A lysine on a β-strand marks this site on the target, a metal-binding hydrolase. A 64-residue minibinder lays its own first strand alongside, pairing with the target's through backbone hydrogen bonds. All structures and effects on binding here are computed, reflecting a prediction model's assessment of the interface rather than any measurement.

Target sequence: MLQVKIVPVTAFAQNCSLVWDSETKEAVLIDAGGDAAVLKKEVEALGLKVKALWLTHGHLDHAGAVGELAKEWSIPVVGPHKEDQFWLDMIQEVSARYGFPIPQPVKVDQWLEGGEVLKLSEDEFEVRFAPGHTPGHVMFYNKNHGLLWTGDVLFKGSIGRTDFPRGNHDQLIESIQRECFSLPDETQFISGHGPMSTIGYEKQFNPFVAGKAG

Starting binder: SRLRRETTIFLLANGRTIIVHVVEDLMFGDVLLHFRDVRTGEERYATGLTRVDDILRAAERFFP

Modelled complex:
Amino acid sequence: MLQVKIVPVTAFAQNCSLVWDSETKEAVLIDAGGDAAVLKKEVEALGLKVKALWLTHGHLDHAGAVGELAKEWSIPVVGPHKEDQFWLDMIQEVSARYGFPIPQPVKVDQWLEGGEVLKLSEDEFEVRFAPGHTPGHVMFYNKNHGLLWTGDVLFKGSIGRTDFPRGNHDQLIESIQRECFSLPDETQFISGHGPMSTIGYEKQFNPFVAGKAG
Amino acid sequence: SRLRRETTIFLLANGRTIIVHVVEDLMFGDVLLHFRDVRTGEERYATGLTRVDDILRAAERFFP
């Protein structure tokens, strides 16, 4: 049975997801953004067998522990889309600007394009391409459980910023309409920051995208 | 801190989705847990549950 624990990491309170099967203890981490020691302690306490590190996009607060954990656990890094390689290449420079510890480099083993199906034990996750916050942003969707990991595409009551390098507001709106608002209204989503919401609620009340159903 | 920001999501065999988080740390390593069915809004509170497997079993009993 699929289970999820949301662990906020870094000074940005980025929502790292620990996602595992309760019978096999096989797991993935989605957006291991920092605080590797905290994440290792959580993995050990839950008895998880981490198989891969999944990335929604290449920003520091989503990728900052990925290099260390991939090396320590000898596991692949999956995602984001290759258009975010420039963000991953800048992770050490960006860390220095914010006064964070310098992270280990991130080497992606499998770039994602959108439309792939990733597996964790018996669970399947459709990869959805949703650029605009970053040019290489992807999302992960578990249809059977109605769960979507939106990263920084869609938030409860907000959307991702588009004023960073290669951000694009019109592209982000189009991505939300195509890849989020096409999903069932009951779909729960876990964003990179802040509380969970539903697709149906955001279609009705989100001040940036409500009334723009695709 | 007194309010943990961590959230656990249990996907039950009966098709319910239950969100659980620690509201407050109590004495002797105990915690006050809040459970909510995301679809119905039904809520429960419990203490004396610290292991994830015990918390899952409680969710199954609370939300049949």

Binder Leu11, on the first strand, rests against target Leu2, His145 and Leu147. Would Leu11 to Phe make a stronger or a weaker candidate for binding?

Result: Weaker, the prediction suggests. No reliable bound structure emerges, so contacts cannot explain the loss. The starting design remains the running best.

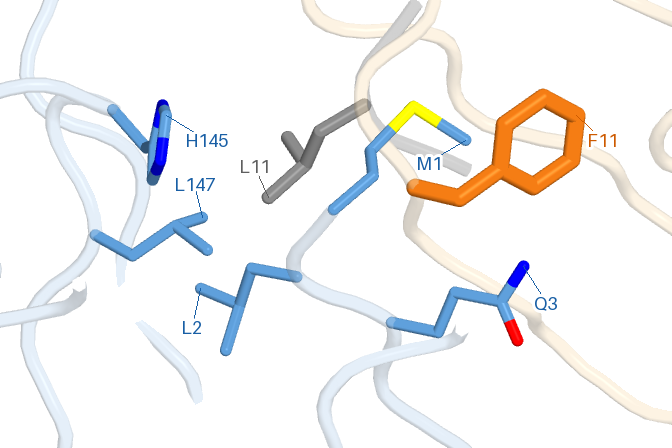
Binder Leu11 to Phe, with the old side chain gray, the new one orange, and target Met1, Leu2, Gln3, His145 and Leu147 blue. Each close-up shows one of several predicted models, with close polar atoms joined by dashes; a bond that most other predictions lack is treated as absent in the text.

On the same strand, binder Thr8 only grazes target Val4 and Lys5. After Thr8 to Leu, how well does the design bind?

Result: About as well as before, by prediction, so the substitution is set aside. Leucine lies against target Lys5, plausibly along its hydrocarbon stem, but brings no evident gain alone.

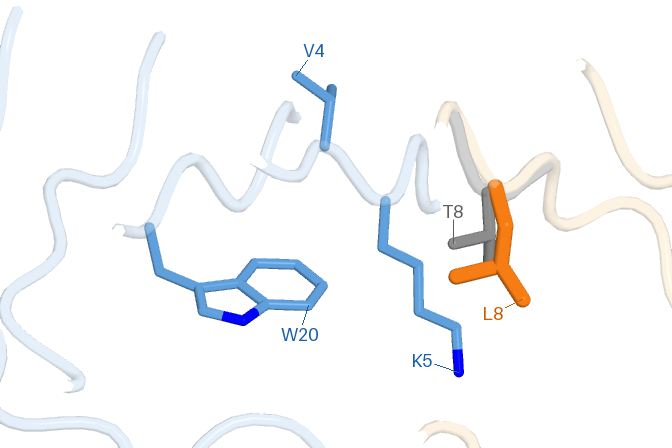
Binder Thr8 to Leu, with target Val4, Lys5 and Trp20.

Binder Ile9 pairs its backbone with target Val4 and nestles among Val4, Ile190 and Met196, while binder Phe10 brushes target Gln3. What verdict would you give Ile9 to Val together with Phe10 to Tyr?

Result: Unfavourable; predicted binding goes down, and the binder cannot be placed with confidence. Valine may underfill the hydrophobic patch, though the added tyrosine hydroxyl could also be responsible.

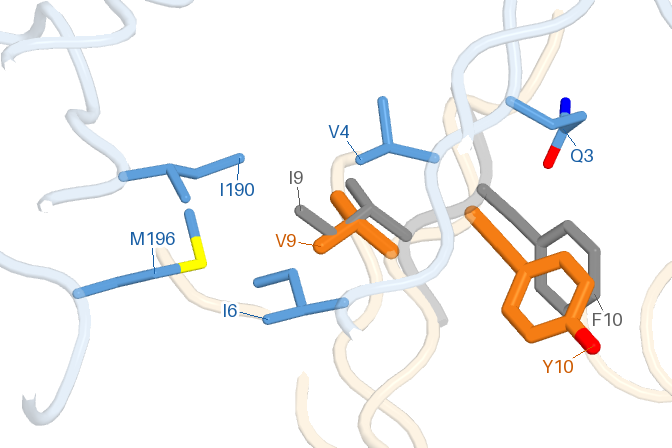
Binder Ile9 to Val and Phe10 to Tyr, with target Gln3, Val4, Ile6, Ile190 and Met196.

Binder Thr8 skims target Val4 and Lys5, and binder Leu11 meets target Leu2, His145 and Leu147. Would combining Thr8 to Leu with Leu11 to Phe give a stronger or a weaker candidate?

Result: Stronger, as modelled, and this becomes the running best. Leu8 leans on target Lys5, while Phe11 keeps the old leucine's partners and adds target Met1. Neither substitution helps alone, so perhaps Leu8 steadies the strand enough for the larger ring to settle.

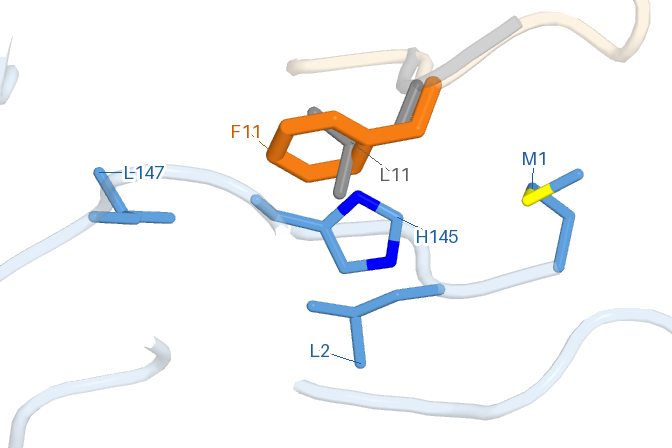
Binder Leu11 to Phe, with target Met1, Leu2, His145 and Leu147.

Binder Glu6, on the first strand, lies against target Lys5 and forms a salt bridge with it, but sits near the like charge of target Glu42. Binder Phe11 covers target Met1, Leu2, His145 and Leu147. After Glu6 to Asn and Phe11 to Asn, how well does the design bind?

Result: Less well, the prediction says. Asn6 touches target Lys5 without the salt bridge. Asn11 makes hydrogen bonds with target Leu2, Gln3 and His145 but retains packing only with His145. Polar bonds may be poor compensation for hydrophobic cover, although either substitution could cause the loss.

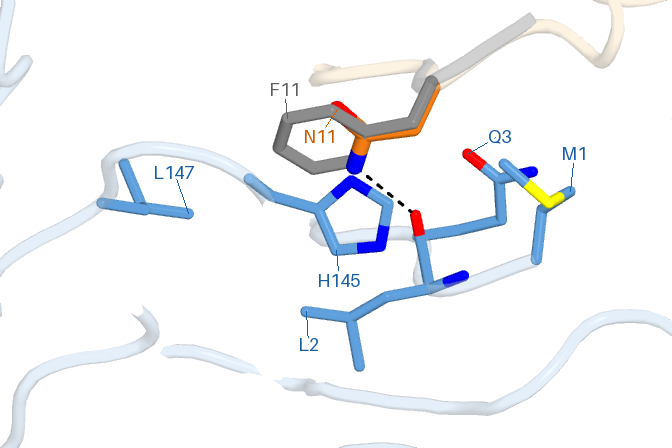
Binder Phe11 to Asn, with target Met1, Leu2, Gln3, His145 and Leu147.

Binder Ile19, on the second strand, contacts target Met196, and binder Val38, in a loop, just reaches target Gln188. What verdict would you give Ile19 to Val with Val38 to Ser?

Result: Neutral; computed binding is flat, and the running best stands. Val19 leaves target Met196 and only brushes Gln188, to which Ser38 forms a hydrogen bond. The changes may cancel, or each may matter little.

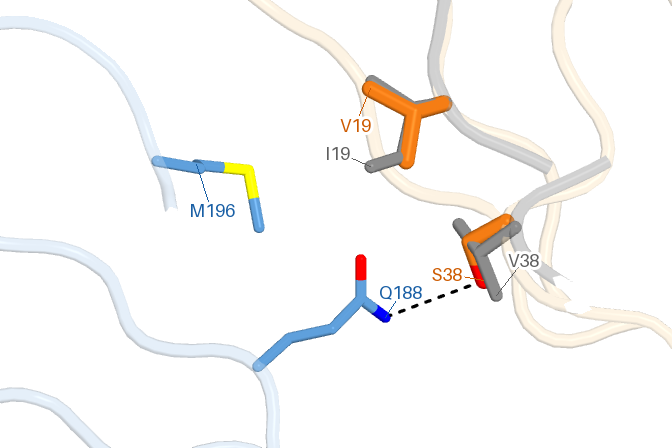
Binder Ile19 to Val and Val38 to Ser, with target Gln188 and Met196.

Binder Phe11 spans target Met1, Leu2, His145 and Leu147, while Leu56, in the binder's helix, grazes target Gln3. Would Phe11 to Ile with Leu56 to Ala be a stronger or a weaker candidate?

Result: Neither; it is predicted to be equivalent and is not kept. Ile11 loses target Leu147 but gains a backbone hydrogen bond with Leu2, and Ala56 still grazes target Gln3. Extra strand pairing may offset the lost packing.

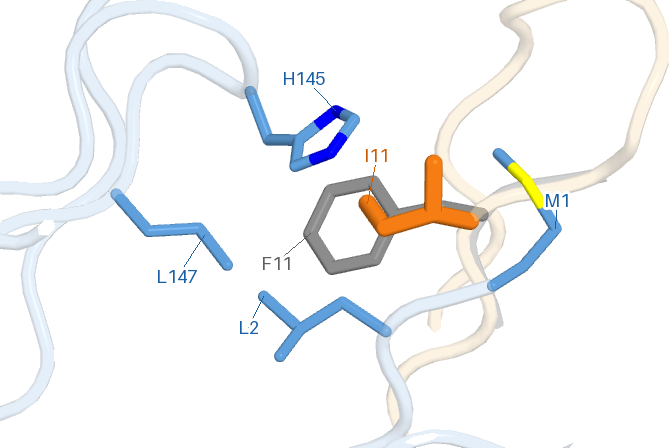
Binder Phe11 to Ile, with target Met1, Leu2, His145 and Leu147.

Binder Leu8 rests on target Lys5. After Leu8 to Met, how well does the design bind?

Result: About as well as before, as computed, so leucine stays. Methionine also lies on target Lys5, suggesting that either long, nonpolar side chain serves. Elsewhere, binder Phe11 gains a backbone hydrogen bond with target Leu2, binder Val52 meets target Trp20, and binder Asp53 forms a salt bridge with target Lys25, all without net benefit.

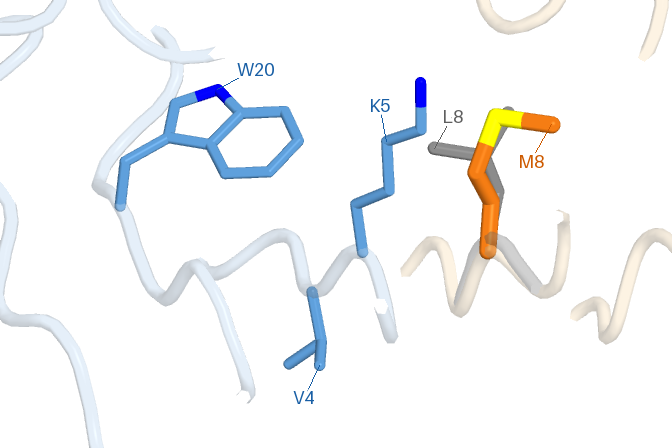
Binder Leu8 to Met, with target Val4, Lys5 and Trp20.

Binder Glu6 pairs its charge with target Lys5, close to Glu42, and binder Leu12, further along the strand, scarcely meets target Met1. What verdict would you give Glu6 to Phe with Leu12 to Val?

Result: Very unfavourable; predicted binding falls sharply. With no dependable structure to inspect and two substitutions at once, the loss cannot be assigned to either.

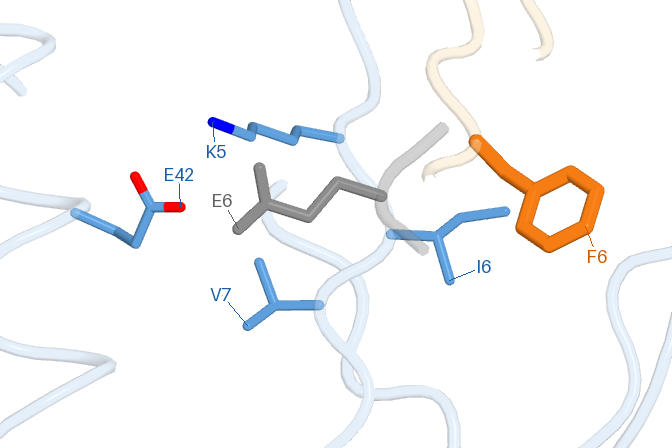
Binder Glu6 to Phe, with target Lys5, Ile6, Val7 and Glu42.

Binder Leu8 offers target Lys5 a nonpolar surface. Would the Leu8 to Gln design be a stronger or a weaker candidate?

Result: Weaker, by prediction, and the binder's placement becomes uncertain. Glutamine is about as long as the tolerated methionine, so its polarity is the likelier problem.

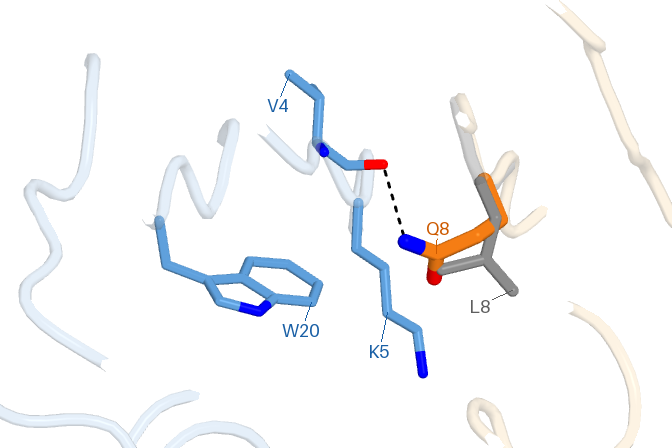
Binder Leu8 to Gln, with target Val4, Lys5 and Trp20.

Binder Ile9 sits among target Val4, Ile190 and Met196, and binder Ile19 shares that methionine. After Ile9 to Asp and Ile19 to Phe, how well does the design bind?

Result: It is expected to bind far less well, and no trustworthy complex is found. Burying a charge among hydrophobic side chains is probably costly, though the bulkier Phe19 may contribute.

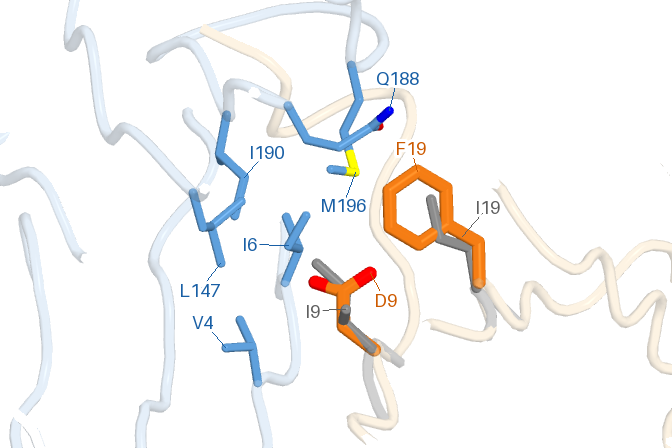
Binder Ile9 to Asp and Ile19 to Phe, laid onto the earlier design's pose, with target Val4, Ile6, Leu147, Gln188, Ile190 and Met196.

Binder Arg5, early in the first strand, lightly touches target Ile6 and Pro8. What verdict would you give Arg5 to Lys?

Result: Neutral; modelled binding is flat, and arginine stays. The lysine settles against target Pro8, but exchanging one long, positive side chain for another apparently changes little.

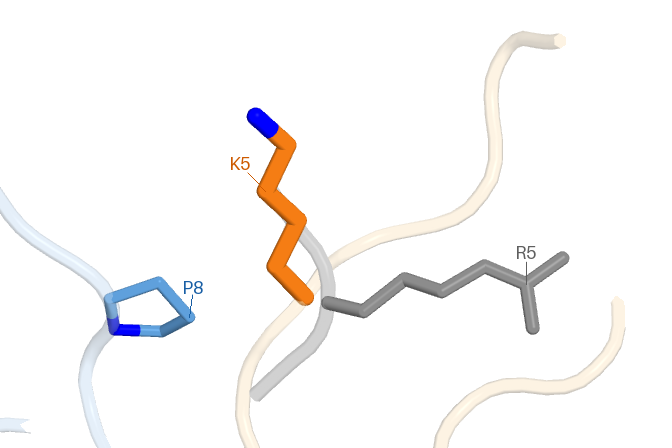
Binder Arg5 to Lys, with target Pro8.

From the helix, binder Leu56 makes only glancing contact with target Gln3. Would Leu56 to Val give a stronger or a weaker candidate?

Result: Weaker, as predicted. Valine makes the same glancing contact, so the interface does not explain it. Its β-branched shape may suit the helix less well than leucine or alanine.

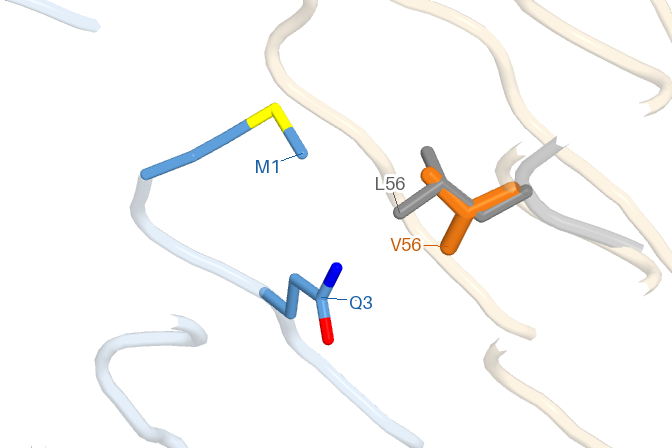
Binder Leu56 to Val, with target Met1 and Gln3.

Binder Glu6 holds its salt bridge to target Lys5, with target Glu42 nearby. After Glu6 to Tyr, how well does the design bind?

Result: Far better, according to the prediction, and it becomes the running best. Tyr6 lies against target Lys5, and binder Ile9 now also reaches target Leu147. Tyrosine plausibly removes repulsion from target Glu42 while covering the lysine. Asparagine and phenylalanine also remove the charge, so either their accompanying substitutions mask a benefit or the ring and hydroxyl are needed together.

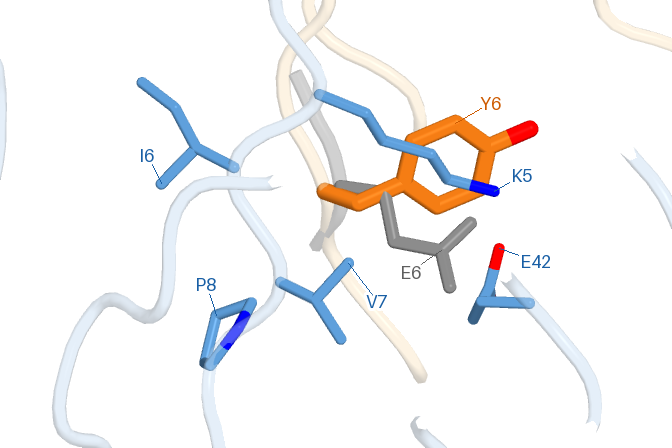
Binder Glu6 to Tyr, with target Lys5, Ile6, Val7, Pro8 and Glu42.

Binder Phe11 now contacts target Leu2, His145 and Leu147. What verdict would you give Phe11 to Leu, which restores the starting residue?

Result: Unfavourable; computed binding goes down. Leu11 keeps target Leu2 and His145, but both it and binder Ile9 lose target Leu147. With binder Leu8 present, the ring seems to fill this patch better.

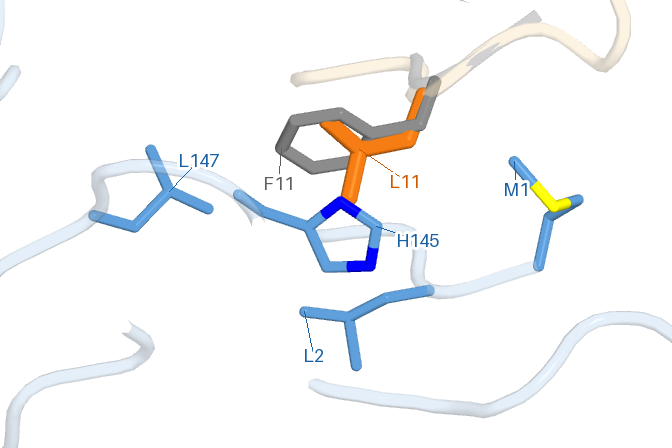
Binder Phe11 to Leu, with target Met1, Leu2, His145 and Leu147.

The binder's loop residue Val38 lies just within reach of target Gln188. Would Val38 to Gln make a stronger or a weaker candidate?

Result: Weaker, as modelled. Gln38 presses closer to target Gln188, while binder Ile19 loses target Met196. The longer side chain may nudge the binder out of position. The lost contact is an incomplete explanation, since the design with Val19 and Ser38 loses it without penalty.

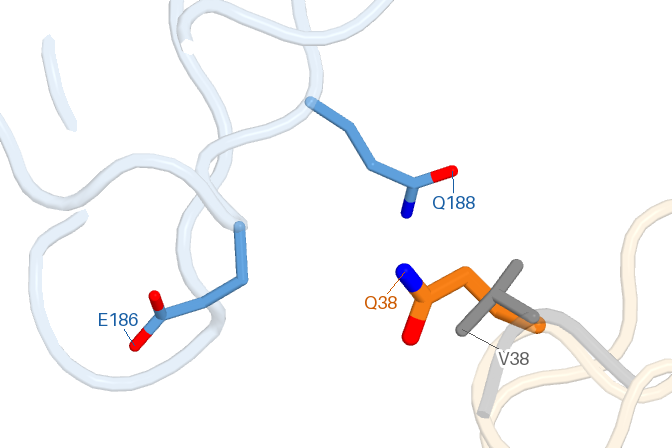
Binder Val38 to Gln, with target Glu186 and Gln188.

Binder Phe28 sits in a loop and makes no consistent contact with the target. After Phe28 to Thr, how well does the design bind?

Result: Better than before, by prediction, making it the running best. Thr28 has no steady target partner either, so contacts do not explain the gain. A small polar residue may simply suit the binder's own loop.

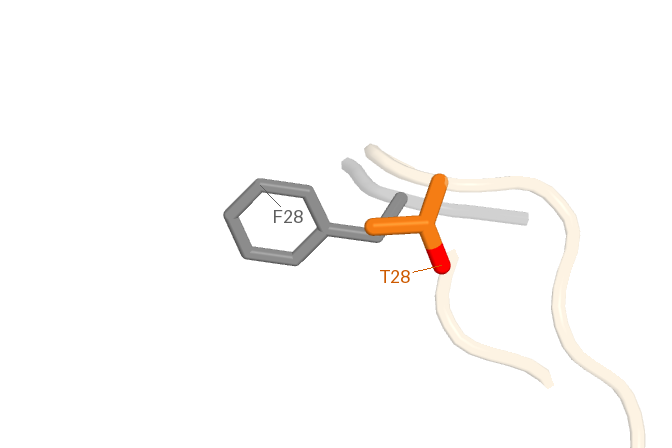
Binder Phe28 to Thr, with no target residue near enough to be drawn.

The best design overall carries Glu6 to Tyr, Thr8 to Leu, Leu11 to Phe and Phe28 to Thr. It is predicted to bind far better than the start, with a confidently modelled interface.

Final binder: SRLRRYTLIFFLANGRTIIVHVVEDLMTGDVLLHFRDVRTGEERYATGLTRVDDILRAAERFFP

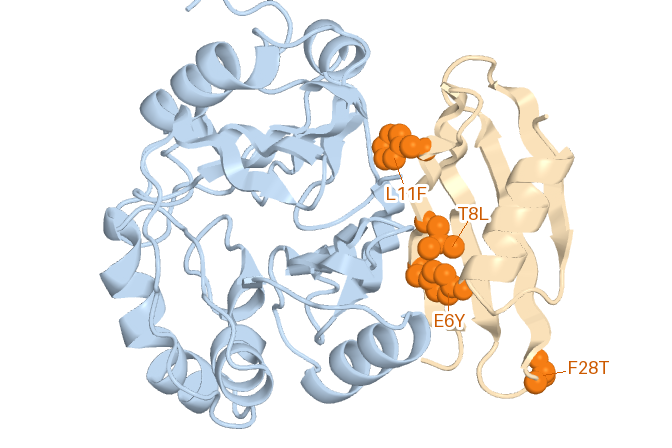
The whole final complex, with the target pale blue, the binder pale orange and the side chains that differ from the start as orange spheres.

The predictions favour a binder strand whose Thr7 and Ile9 pair with the backbone of target Ile6 and Val4. On one face, it needs substantial hydrophobic side chains: Ile9 against target Val4, Leu147, Ile190 and Met196, and Phe11 against target Met1, Leu2, His145 and Leu147. On the other, target Lys5 is best met by tyrosine at binder position 6 and leucine or methionine at position 8, with tyrosine much preferred to a salt-bridging glutamate near target Glu42. Around this strand, binder Arg4 forms a salt bridge with target Glu42, binder Phe10 meets target Gln3, binder Ile19 meets target Met196, and binder Val52 meets target Trp20 and Leu46. Away from the interface, threonine is favoured over phenylalanine at binder position 28.

Within the binder, the predictions disfavour Phe11 alongside a polar residue at position 8, glutamine at 38 and valine at 56. Shrinking or charging Ile9 and making position 11 polar also look risky, although that evidence comes only from paired substitutions.